An arginine, the last of three in a row along one strand, marks the site on this DUF5615 domain-containing protein from Kosakonia. Nearby lie a tryptophan, an isoleucine and a short helix bearing leucines.

Target sequence: MTSNKRWLSFILAEEGTFDALLCKFERAFQQPLICRDDKGRYIARAVCQDFEIQVIDKQDRLSELLCDEHYVLDVIIASDDHFNEAFEARIKALLSDHAIQWTRRRWAPHSLS

Starting antibody Fv: VH: EVQLVESGGGLVQPGGSLRLSCAASGFTSDNLFTHWVRQAPGKGLEWVGWILQDDGQTDYADSVKGRFTISADTSKNTAYLQMNSLRAEDTAVYYCARTRILKPYWGQGTLVTVSS VL: DIQMTQSPSSLSASVGDRVTITCRASQDIDEDLAWYQQKPGKAPKLLIYSADLLDSGVPSRFSGSGSGTDFTLTISSLQPEDFATYYCQQDFASPLTFGQGTKVEIK

Predicted starting complex, target first:
Amino acid sequence: MTSNKRWLSFILAEEGTFDALLCKFERAFQQPLICRDDKGRYIARAVCQDFEIQVIDKQDRLSELLCDEHYVLDVIIASDDHFNEAFEARIKALLSDHAIQWTRRRWAPHSLS
Amino acid sequence: EVQLVESGGGLVQPGGSLRLSCAASGFTSDNLFTHWVRQAPGKGLEWVGWILQDDGQTDYADSVKGRFTISADTSKNTAYLQMNSLRAEDTAVYYCARTRILKPYWGQGTLVTVSS
Amino acid sequence: DIQMTQSPSSLSASVGDRVTITCRASQDIDEDLAWYQQKPGKAPKLLIYSADLLDSGVPSRFSGSGSGTDFTLTISSLQPEDFATYYCQQDFASPLTFGQGTKVEIK
């Protein structure tokens, strides 16, 4: 049986500190976020009931690579039950309800059809 | 400045094999794609395939399916392109590019020449 | 597979001209389009990603627009260093595909 890891990413338009942003996400998703230092980039993760999230700091302290000027949210799904427009709309509504601003979103590795 | 370094290019006979490497410093591994893209002399750009560095999912262009395999070693921040059953039309400069969400970062390319 | 069609295939222009290159996708690709510049013997250089986001260090005379199927790269005032080949590329779905390229030459 083949694993089908997929995720929905958002480029966030938040200006505050990483800690302030994590507080918003803990309230929005009602889960504690556990922060780790991943090779000079802070990444905070939460396991929700049927998906995971990770929030990625805009600063990479060891390299110039990847998302240097933007915080990122990844919503990671383990099954295709959430690979649809309804789930995407649910996440967008949750972000909007908690004043979490974003500019771009995309599914990966494959887009919805 | 981001530095992706391709290596392993060279001259090989038709039917032969070659393995390319794409190494980078400072990459995180989460949800990171490595793409291979090639450009035949005087031609445009052609996507070859990608690997998701942390879980090993891959996808390939039809022109290389069954002959090329992409793999990754996350402990070395490296991806590989194994090329088997090479043909003259596989002659190209091979680039790697890495993307997490929107913005791709490109290497400088390595030349593969398939000729008798 | 998503086909990317660029227009024109080539053009001649003078320094200071406004240059417009179009890219059409065979299906809706949202904003998942990049523009590249390539000079002979060099790797492609990213100019624009996500249809209209300018890469760091790219001069502001470059701009991108569009969503869905029709996309445009504009150079507001062509400079000598802008004579190159330009490619669009979709990253909406595998296989990732490039346009055939647009060569911008000095008049």
């Amino acid at each position: 049986m083949t694993s089908n890891k997929r995720w929905l990413s958002f480029i966030l338009a938040e200006e505050g500190t990483f800690d302030a942003l994590l507080c918003k996400f803990e309230r929005a998703f009602q889960q504690p976020l556990i922060c780790r230092d991943d090779k000079g980039r802070y990444i905070a993760r939460a396991v929700c009931q049927d998906f995971e999230i990770q929030v990625i700091d805009k600063q990479d302290r060891l390299s110039e690579l990847l998302c240097d000027e933007h915080y990122v949210l990844d919503v990671i799904i383990a099954s295709d039950d959430h690979f649809n427009e309804a789930f995407e709309a649910r996440i967008k509504a949750l972000l909007s309800d908690h004043a979490i601003q974003w500019t771009r979103r995309r599914w990966a590795p494959h887009s919805l059809s | 400045e981001v530095q992706l370094v391709e290596s392993g290019g060279g001259l090989v006979q038709p039917g032969g094999s070659l393995r390319l490497s794409c190494a980078a410093s400072g990459f995180t591994s989460d949800n990171l794609f490595t793409h291979w893209v090639r450009q035949a002399p005087g031609k445009g750009l052609e996507w070859v395939g990608w690997i998701l560095q942390d879980d090993g999912q891959t996808d390939y262009a039809d022109s290389v399916k069954g002959r090329f395999t992409i793999s990754a070693d996350t402990s070395k921040n490296t991806a590989y392109l194994q090329m088997n059953s090479l043909r003259a039309e596989d002659t190209a400069v091979y680039y790697c590019a890495r993307t997490r969400i929107l913005k791709p970062y490109w290497g400088q390319g390595t030349l593969v020449t398939v000729s008798s | 597979d998503i086909q990317m069609t660029q227009s024109p295939s080539s053009l001649s222009a003078s320094v200071g001209d406004r240059v417009t290159i179009t890219c059409r996708a065979s299906q809706d690709i949202d904003e998942d389009l990049a523009w590249y510049q390539q000079k002979p013997g060099k790797a492609p250089k990213l100019l624009i990603y996500s249809a209209d986001l300018l890469d760091s260090g790219v001069p502001s005379r470059f701009s991108g627009s569009g969503s869905g199927t029709d996309f445009t790269l504009t150079i507001s005032s062509l400079q000598p260093e802008d004579f190159a080949t330009y490619y669009c590329q979709q990253d909406f779905a595998s296989p990732l595909t490039f346009g055939q390229g647009t060569k911008v030459e000095i008049k």

All structures and outcomes here were computed, not measured. H: and L: mark the antibody's heavy and light chains, each numbered sequentially, and residues without a prefix belong to the target.

At the start, CDR-H3 lay against Ser9, Ile11 and Val72, while light-chain aspartates paired with Arg104, Arg105 and Arg106. Each design was made from the best design so far and compared with it.

## Design 1

With L:F92H/L:A93S in CDR-L3, the modelled interface improved, and both substitutions were kept. L:His92 still rested against Ser111, though without the backbone hydrogen bond of L:Phe92, and L:Ser93 brushed the same residue where alanine had made no steady contact. Polar side chains may suit this loop serine, but the contacts hardly explain the gain.

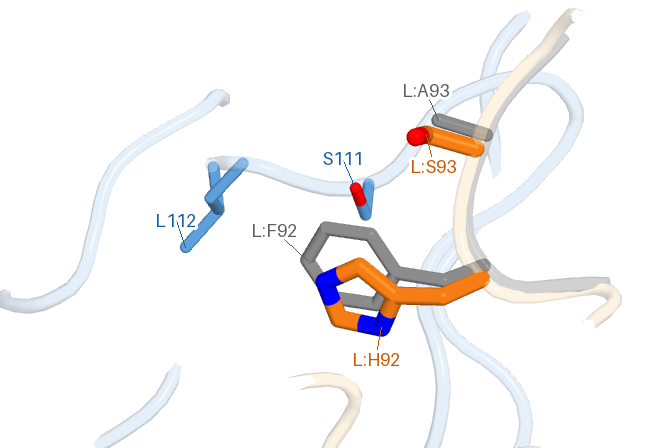
L:F92H/L:A93S beside Ser111 and Leu112, with old side chains gray, new ones orange and target residues blue. Each close-up shows one of several predicted models, with close polar atoms joined by dashes; only those that persist from model to model count as bonds in the text.

## Design 2

H:I101Q/L:D91Y left the modelled interface about the same and was not retained. In CDR-H3, glutamine kept the isoleucine's contact with Val72 but lost Ile11. In CDR-L3, tyrosine traded a salt bridge to Arg106 for packing, preserving the backbone hydrogen bond. H:Arg100 lost its salt bridge to Asp74, but new light-chain contacts with Arg104, Arg106 and Glu69 may have compensated.

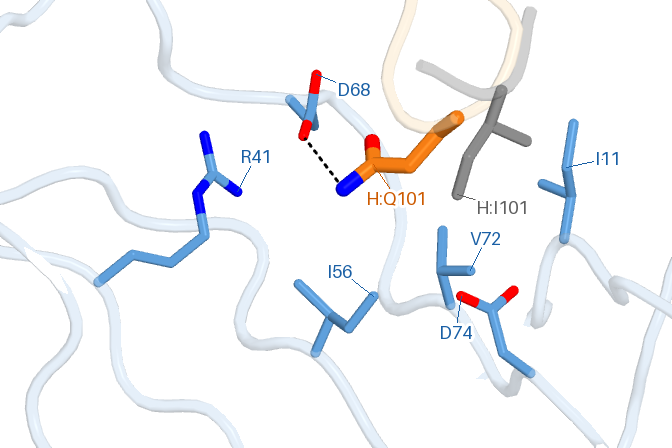
H:I101Q among Ile11, Val72, Asp74 and neighbouring target residues.

## Design 3

The modelled interface improved after H:L102F/L:E31Y, which was carried forward. H:Leu102 had touched Ile11, whereas phenylalanine spread across Ser9, Phe10, Ile11, Arg105 and Arg106, although H:Ile101 lost Ile11. In CDR-L1, tyrosine lay against Arg104, which glutamate had only grazed. Flat rings can cover strand surfaces and lie along arginine side chains, so either substitution could have helped.

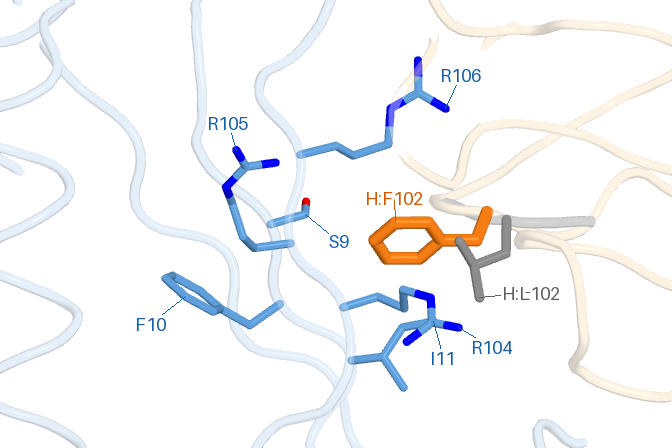
H:L102F with Ser9, Phe10, Ile11 and Arg104 to Arg106.

## Design 4

H:F33Y/L:Y31L made the modelled interface deteriorate and was discarded. In CDR-H1, tyrosine kept the phenylalanine's contacts with Trp7 and Pro109 and added Ala108, while H:Trp50 lost His110. L:Leu31 still touched Arg104. A hydroxyl may be unwelcome in the nonpolar patch, or leucine may be a poorer partner for arginine than a ring.

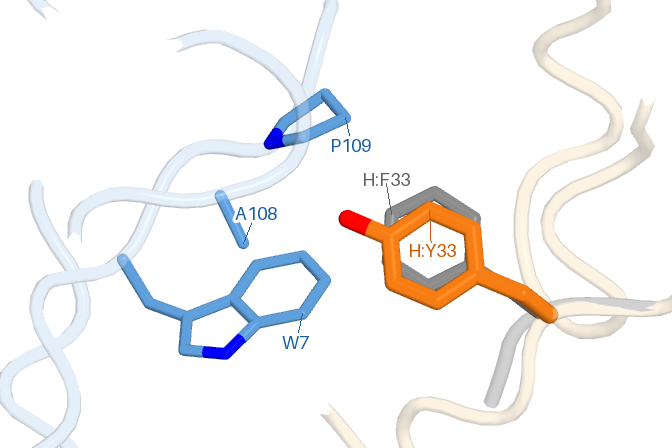
H:F33Y beside Trp7, Ala108 and Pro109.

## Design 5

Under H:G56V/L:D30I, the modelled interface deteriorated, and neither substitution was kept. Position H:56 in CDR-H2 only skimmed the target's N-terminus with either side chain. In CDR-L1, isoleucine gave up the aspartate's salt bridge to Arg105 for a glancing contact. That lost charge pair is a plausible cause, even though L:Tyr31 gained a hydrogen bond to the Arg105 backbone.

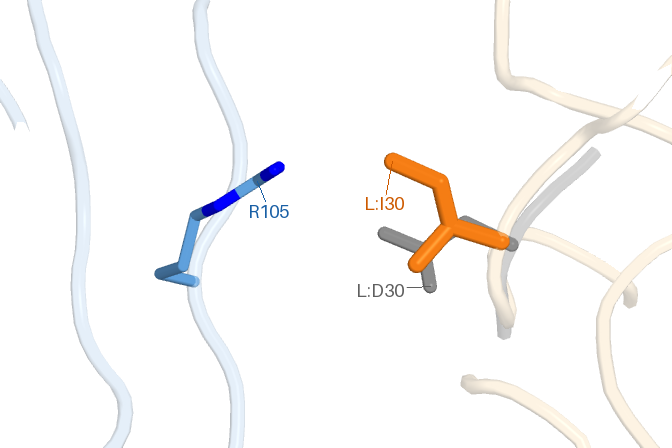
L:D30I next to Arg105.

## Design 6

The single substitution H:G26F improved the modelled interface and joined the best design so far. Glycine at this CDR-H1 position had scarcely reached Asp60 and Leu66. Phenylalanine settled against Leu66, which H:Phe27 ceased to touch. The added side chain probably supplied useful nonpolar surface beside the helix.

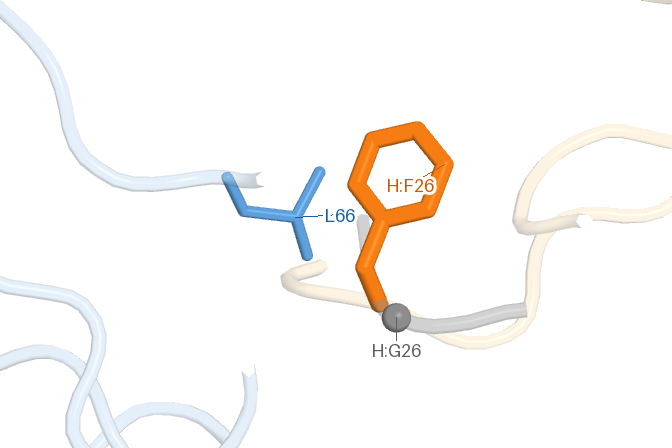
H:G26F beside Leu66.

## Design 7

H:N31F/H:D54K was set aside because the modelled interface deteriorated. H:Asn31 in CDR-H1 had hydrogen-bonded to Lys5 and Asp74 and touched Trp7; phenylalanine met Leu66 instead. In CDR-H2, lysine lost the aspartate's salt bridge to Lys5, as expected for like charges, and found no steady partner. New CDR-H1 contacts with Asp38, Lys39 and Trp7 apparently did not make up for these losses.

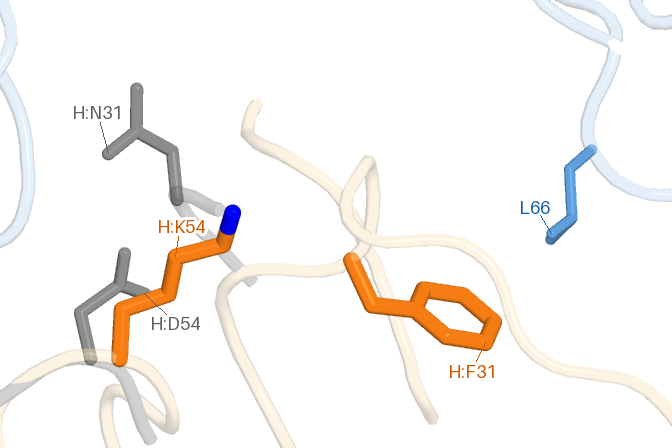
H:N31F/H:D54K with Leu66, the old binder laid onto the new pose.

## Design 8

After H:T28S in CDR-H1, the modelled interface was essentially unchanged, so threonine stayed. Both residues hydrogen-bonded to Asp38 through backbone and side chain. Serine retains the hydroxyl, which suggests that threonine's extra methyl group contributed little.

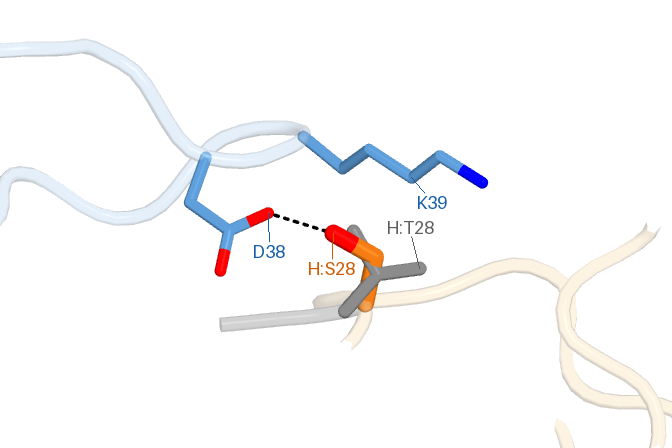
H:T28S near Asp38 and Lys39.

## Design 9

The combination H:D55Q/H:F102I/L:S56K caused the modelled interface to deteriorate and was dropped. H:Ile102 kept Ile11 and gained a backbone hydrogen bond to Asp68, but gave up Ser9, Phe10 and Arg106. In CDR-H2, H:Gln55 exchanged a hydrogen bond to the Lys5 backbone for one to Ser3. In CDR-L2, L:Lys56 lost the serine's backbone bond to Glu69. The pose also shifted and H:Asn31 lost its bonds to Lys5 and Asp74, so the smaller side chain at H:102 was only one possible cause.

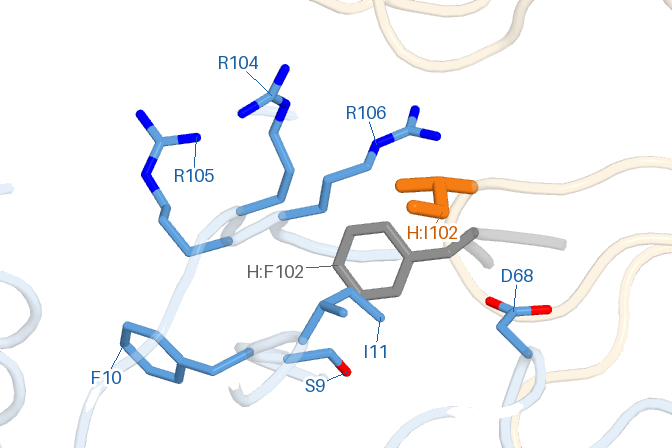
H:F102I with Ser9 to Ile11, Asp68 and Arg104 to Arg106.

## Design 10

With H:N31P/H:L52I, the modelled interface deteriorated, and the pair was rejected. Proline stayed against Trp7 but could not reproduce the asparagine's hydrogen bonds to Lys5 and Asp74. In CDR-H2, isoleucine kept the leucine's Trp7 contact and added Pro109, while H:Phe33 lost Trp7 and H:Trp50 lost His110. As in design 7, Asp74 lost a partner without gaining another, which may have been costly.

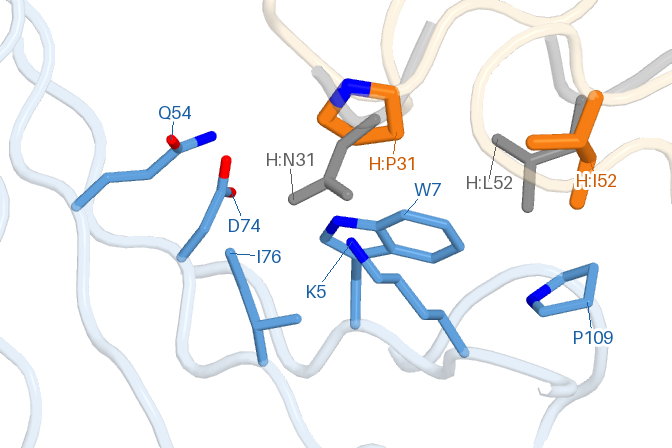
H:N31P/H:L52I among Lys5, Trp7, Asp74, Pro109 and nearby target residues.

## Design 11

H:N31E/H:I101S/L:L96Y improved the modelled interface, and all three substitutions were adopted. H:Glu31 abandoned the asparagine's bonds to Lys5 and Asp74 and merely brushed Leu66. However, H:Ser101 hydrogen-bonded to Asp74 and, through its backbone, to Arg106, where isoleucine had rested against Arg106 and Ala108. Asp74 may therefore need a donor without needing it at H:31.

In CDR-L3, L:Leu96 had made no steady contact, but tyrosine reached Pro109 and hydrogen-bonded to its backbone. The heavy chain's N-terminus also gained contacts with Ser63, Glu64 and Leu66. No one substitution could be credited.

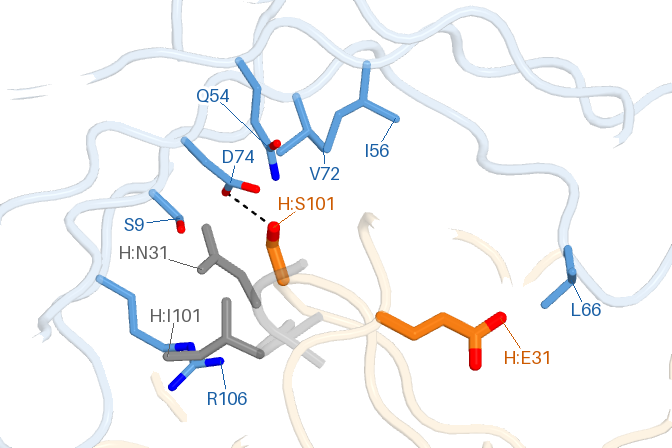
H:I101S/H:N31E with Leu66, Asp74, Arg106 and surrounding target residues.

## Design 12

The modelled interface deteriorated with H:F26M/H:D59N, which went no further. H:Phe26 by now lay against Lys39, whereas methionine touched Leu62. In CDR-H2, asparagine lost the aspartate's faint contact with His110. These small changes did not clearly explain the result.

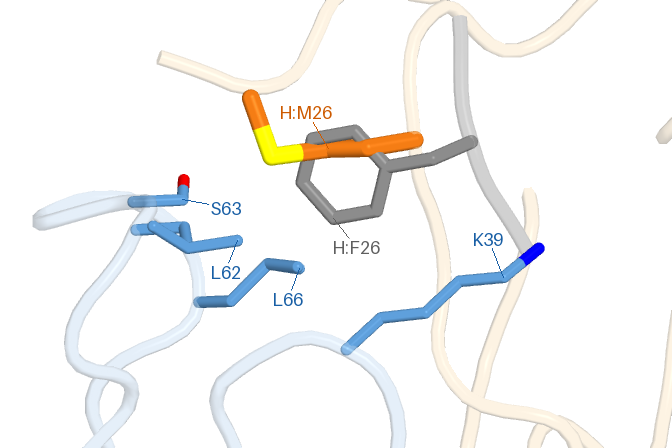
H:F26M near Lys39, Leu62, Ser63 and Leu66.

## Design 13

H:F26L/H:D54E made no appreciable difference to the modelled interface and was not taken up. Leucine, like methionine, touched Leu62 instead of Lys39, so that switch alone seems an unlikely explanation for design 12. Glutamate kept the negative charge at H:54 but lost the salt bridge to Lys5. Neither the ring nor that bridge appeared indispensable.

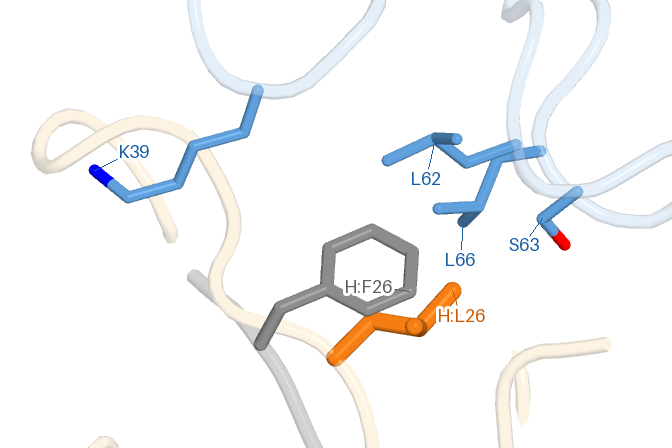
H:F26L near Lys39, Leu62, Ser63 and Leu66.

## Design 14

On introducing H:F33Y/L:Y31E, the modelled interface deteriorated, and the best design so far stood. H:Tyr33 touched Ala108 and Pro109 just as phenylalanine had. L:Glu31 lay against Arg104 in place of tyrosine, but formed no salt bridge despite its opposite charge. As in design 4, the added hydroxyl at H:33 could not be separated from the lost ring at L:31.

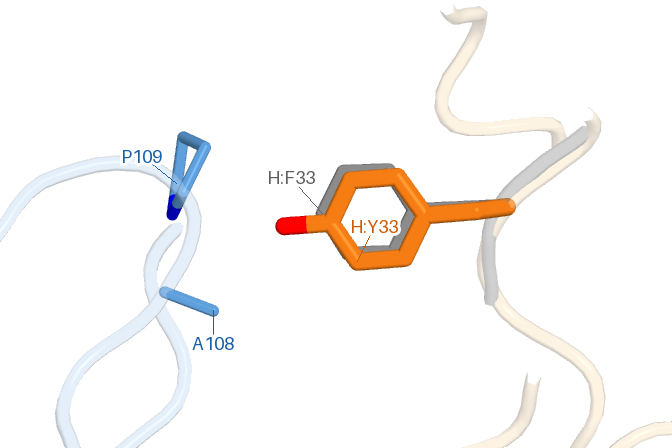
H:F33Y beside Ala108 and Pro109.

## Design 15

H:D54I/H:F102W/L:Y49T led the modelled interface to deteriorate and was not kept. Tryptophan retained the phenylalanine's contacts, added Arg104 and Arg105, and hydrogen-bonded to Ser9. H:Ile54 lost the salt bridge to Lys5, and L:Thr49, in the framework, lost the tyrosine's packing against Ile11 and hydrogen bond to Glu69. H:Glu1 also let go of Ser63 and Glu64. These losses may have outweighed the larger ring's reach, or the ring itself may have crowded the site.

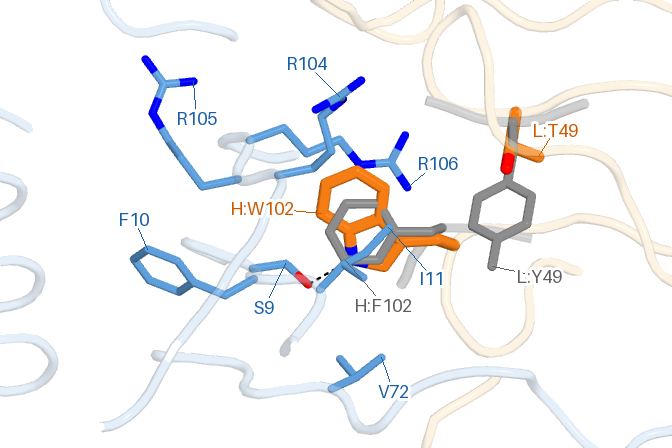
H:F102W/L:Y49T with Ser9 to Ile11, Val72 and Arg104 to Arg106.

## What the target wants

Design 11 was the best overall, with a confidently predicted interface far better than that of the start. It carried H:G26F/H:N31E/H:I101S/H:L102F and L:E31Y/L:F92H/L:A93S/L:L96Y.

Final Fv: VH: EVQLVESGGGLVQPGGSLRLSCAASFFTSDELFTHWVRQAPGKGLEWVGWILQDDGQTDYADSVKGRFTISADTSKNTAYLQMNSLRAEDTAVYYCARTRSFKPYWGQGTLVTVSS VL: DIQMTQSPSSLSASVGDRVTITCRASQDIDYDLAWYQQKPGKAPKLLIYSADLLDSGVPSRFSGSGSGTDFTLTISSLQPEDFATYYCQQDHSSPYTFGQGTKVEIK

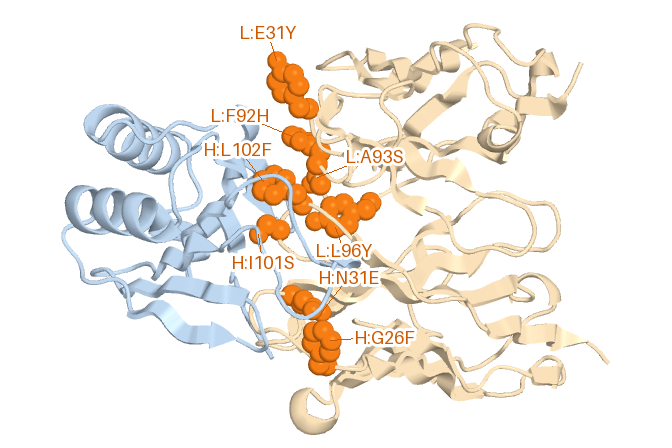
The final complex, with the target pale blue, the binder pale orange and side chains that differ from the start as orange spheres.

The predictions favored phenylalanine at H:102 over the strand surface around Ile11, with L:Tyr49 alongside and a small hydrogen-bond donor at H:101 for Asp74. The arginine run was best met by aspartates at L:30, L:52 and L:91 together with tyrosine at L:31. Around Pro109 and Ser111, the preferred set was H:Phe33, L:Tyr96 and polar residues at L:92 and L:93. Position H:26 favored a bulky nonpolar side chain over glycine, while H:28 accepted either serine or threonine beside Asp38.

The predictions argued against leaving Asp74 without a donor, removing the charge partner of Arg105, facing Lys5 with another lysine, or shrinking the rings at H:102, L:31 and L:49. Tyrosine at H:33 also appeared only in poorer designs. Apart from those at H:26 and H:28, these preferences were inferred from grouped substitutions or from contacts alone, so each remains tentative.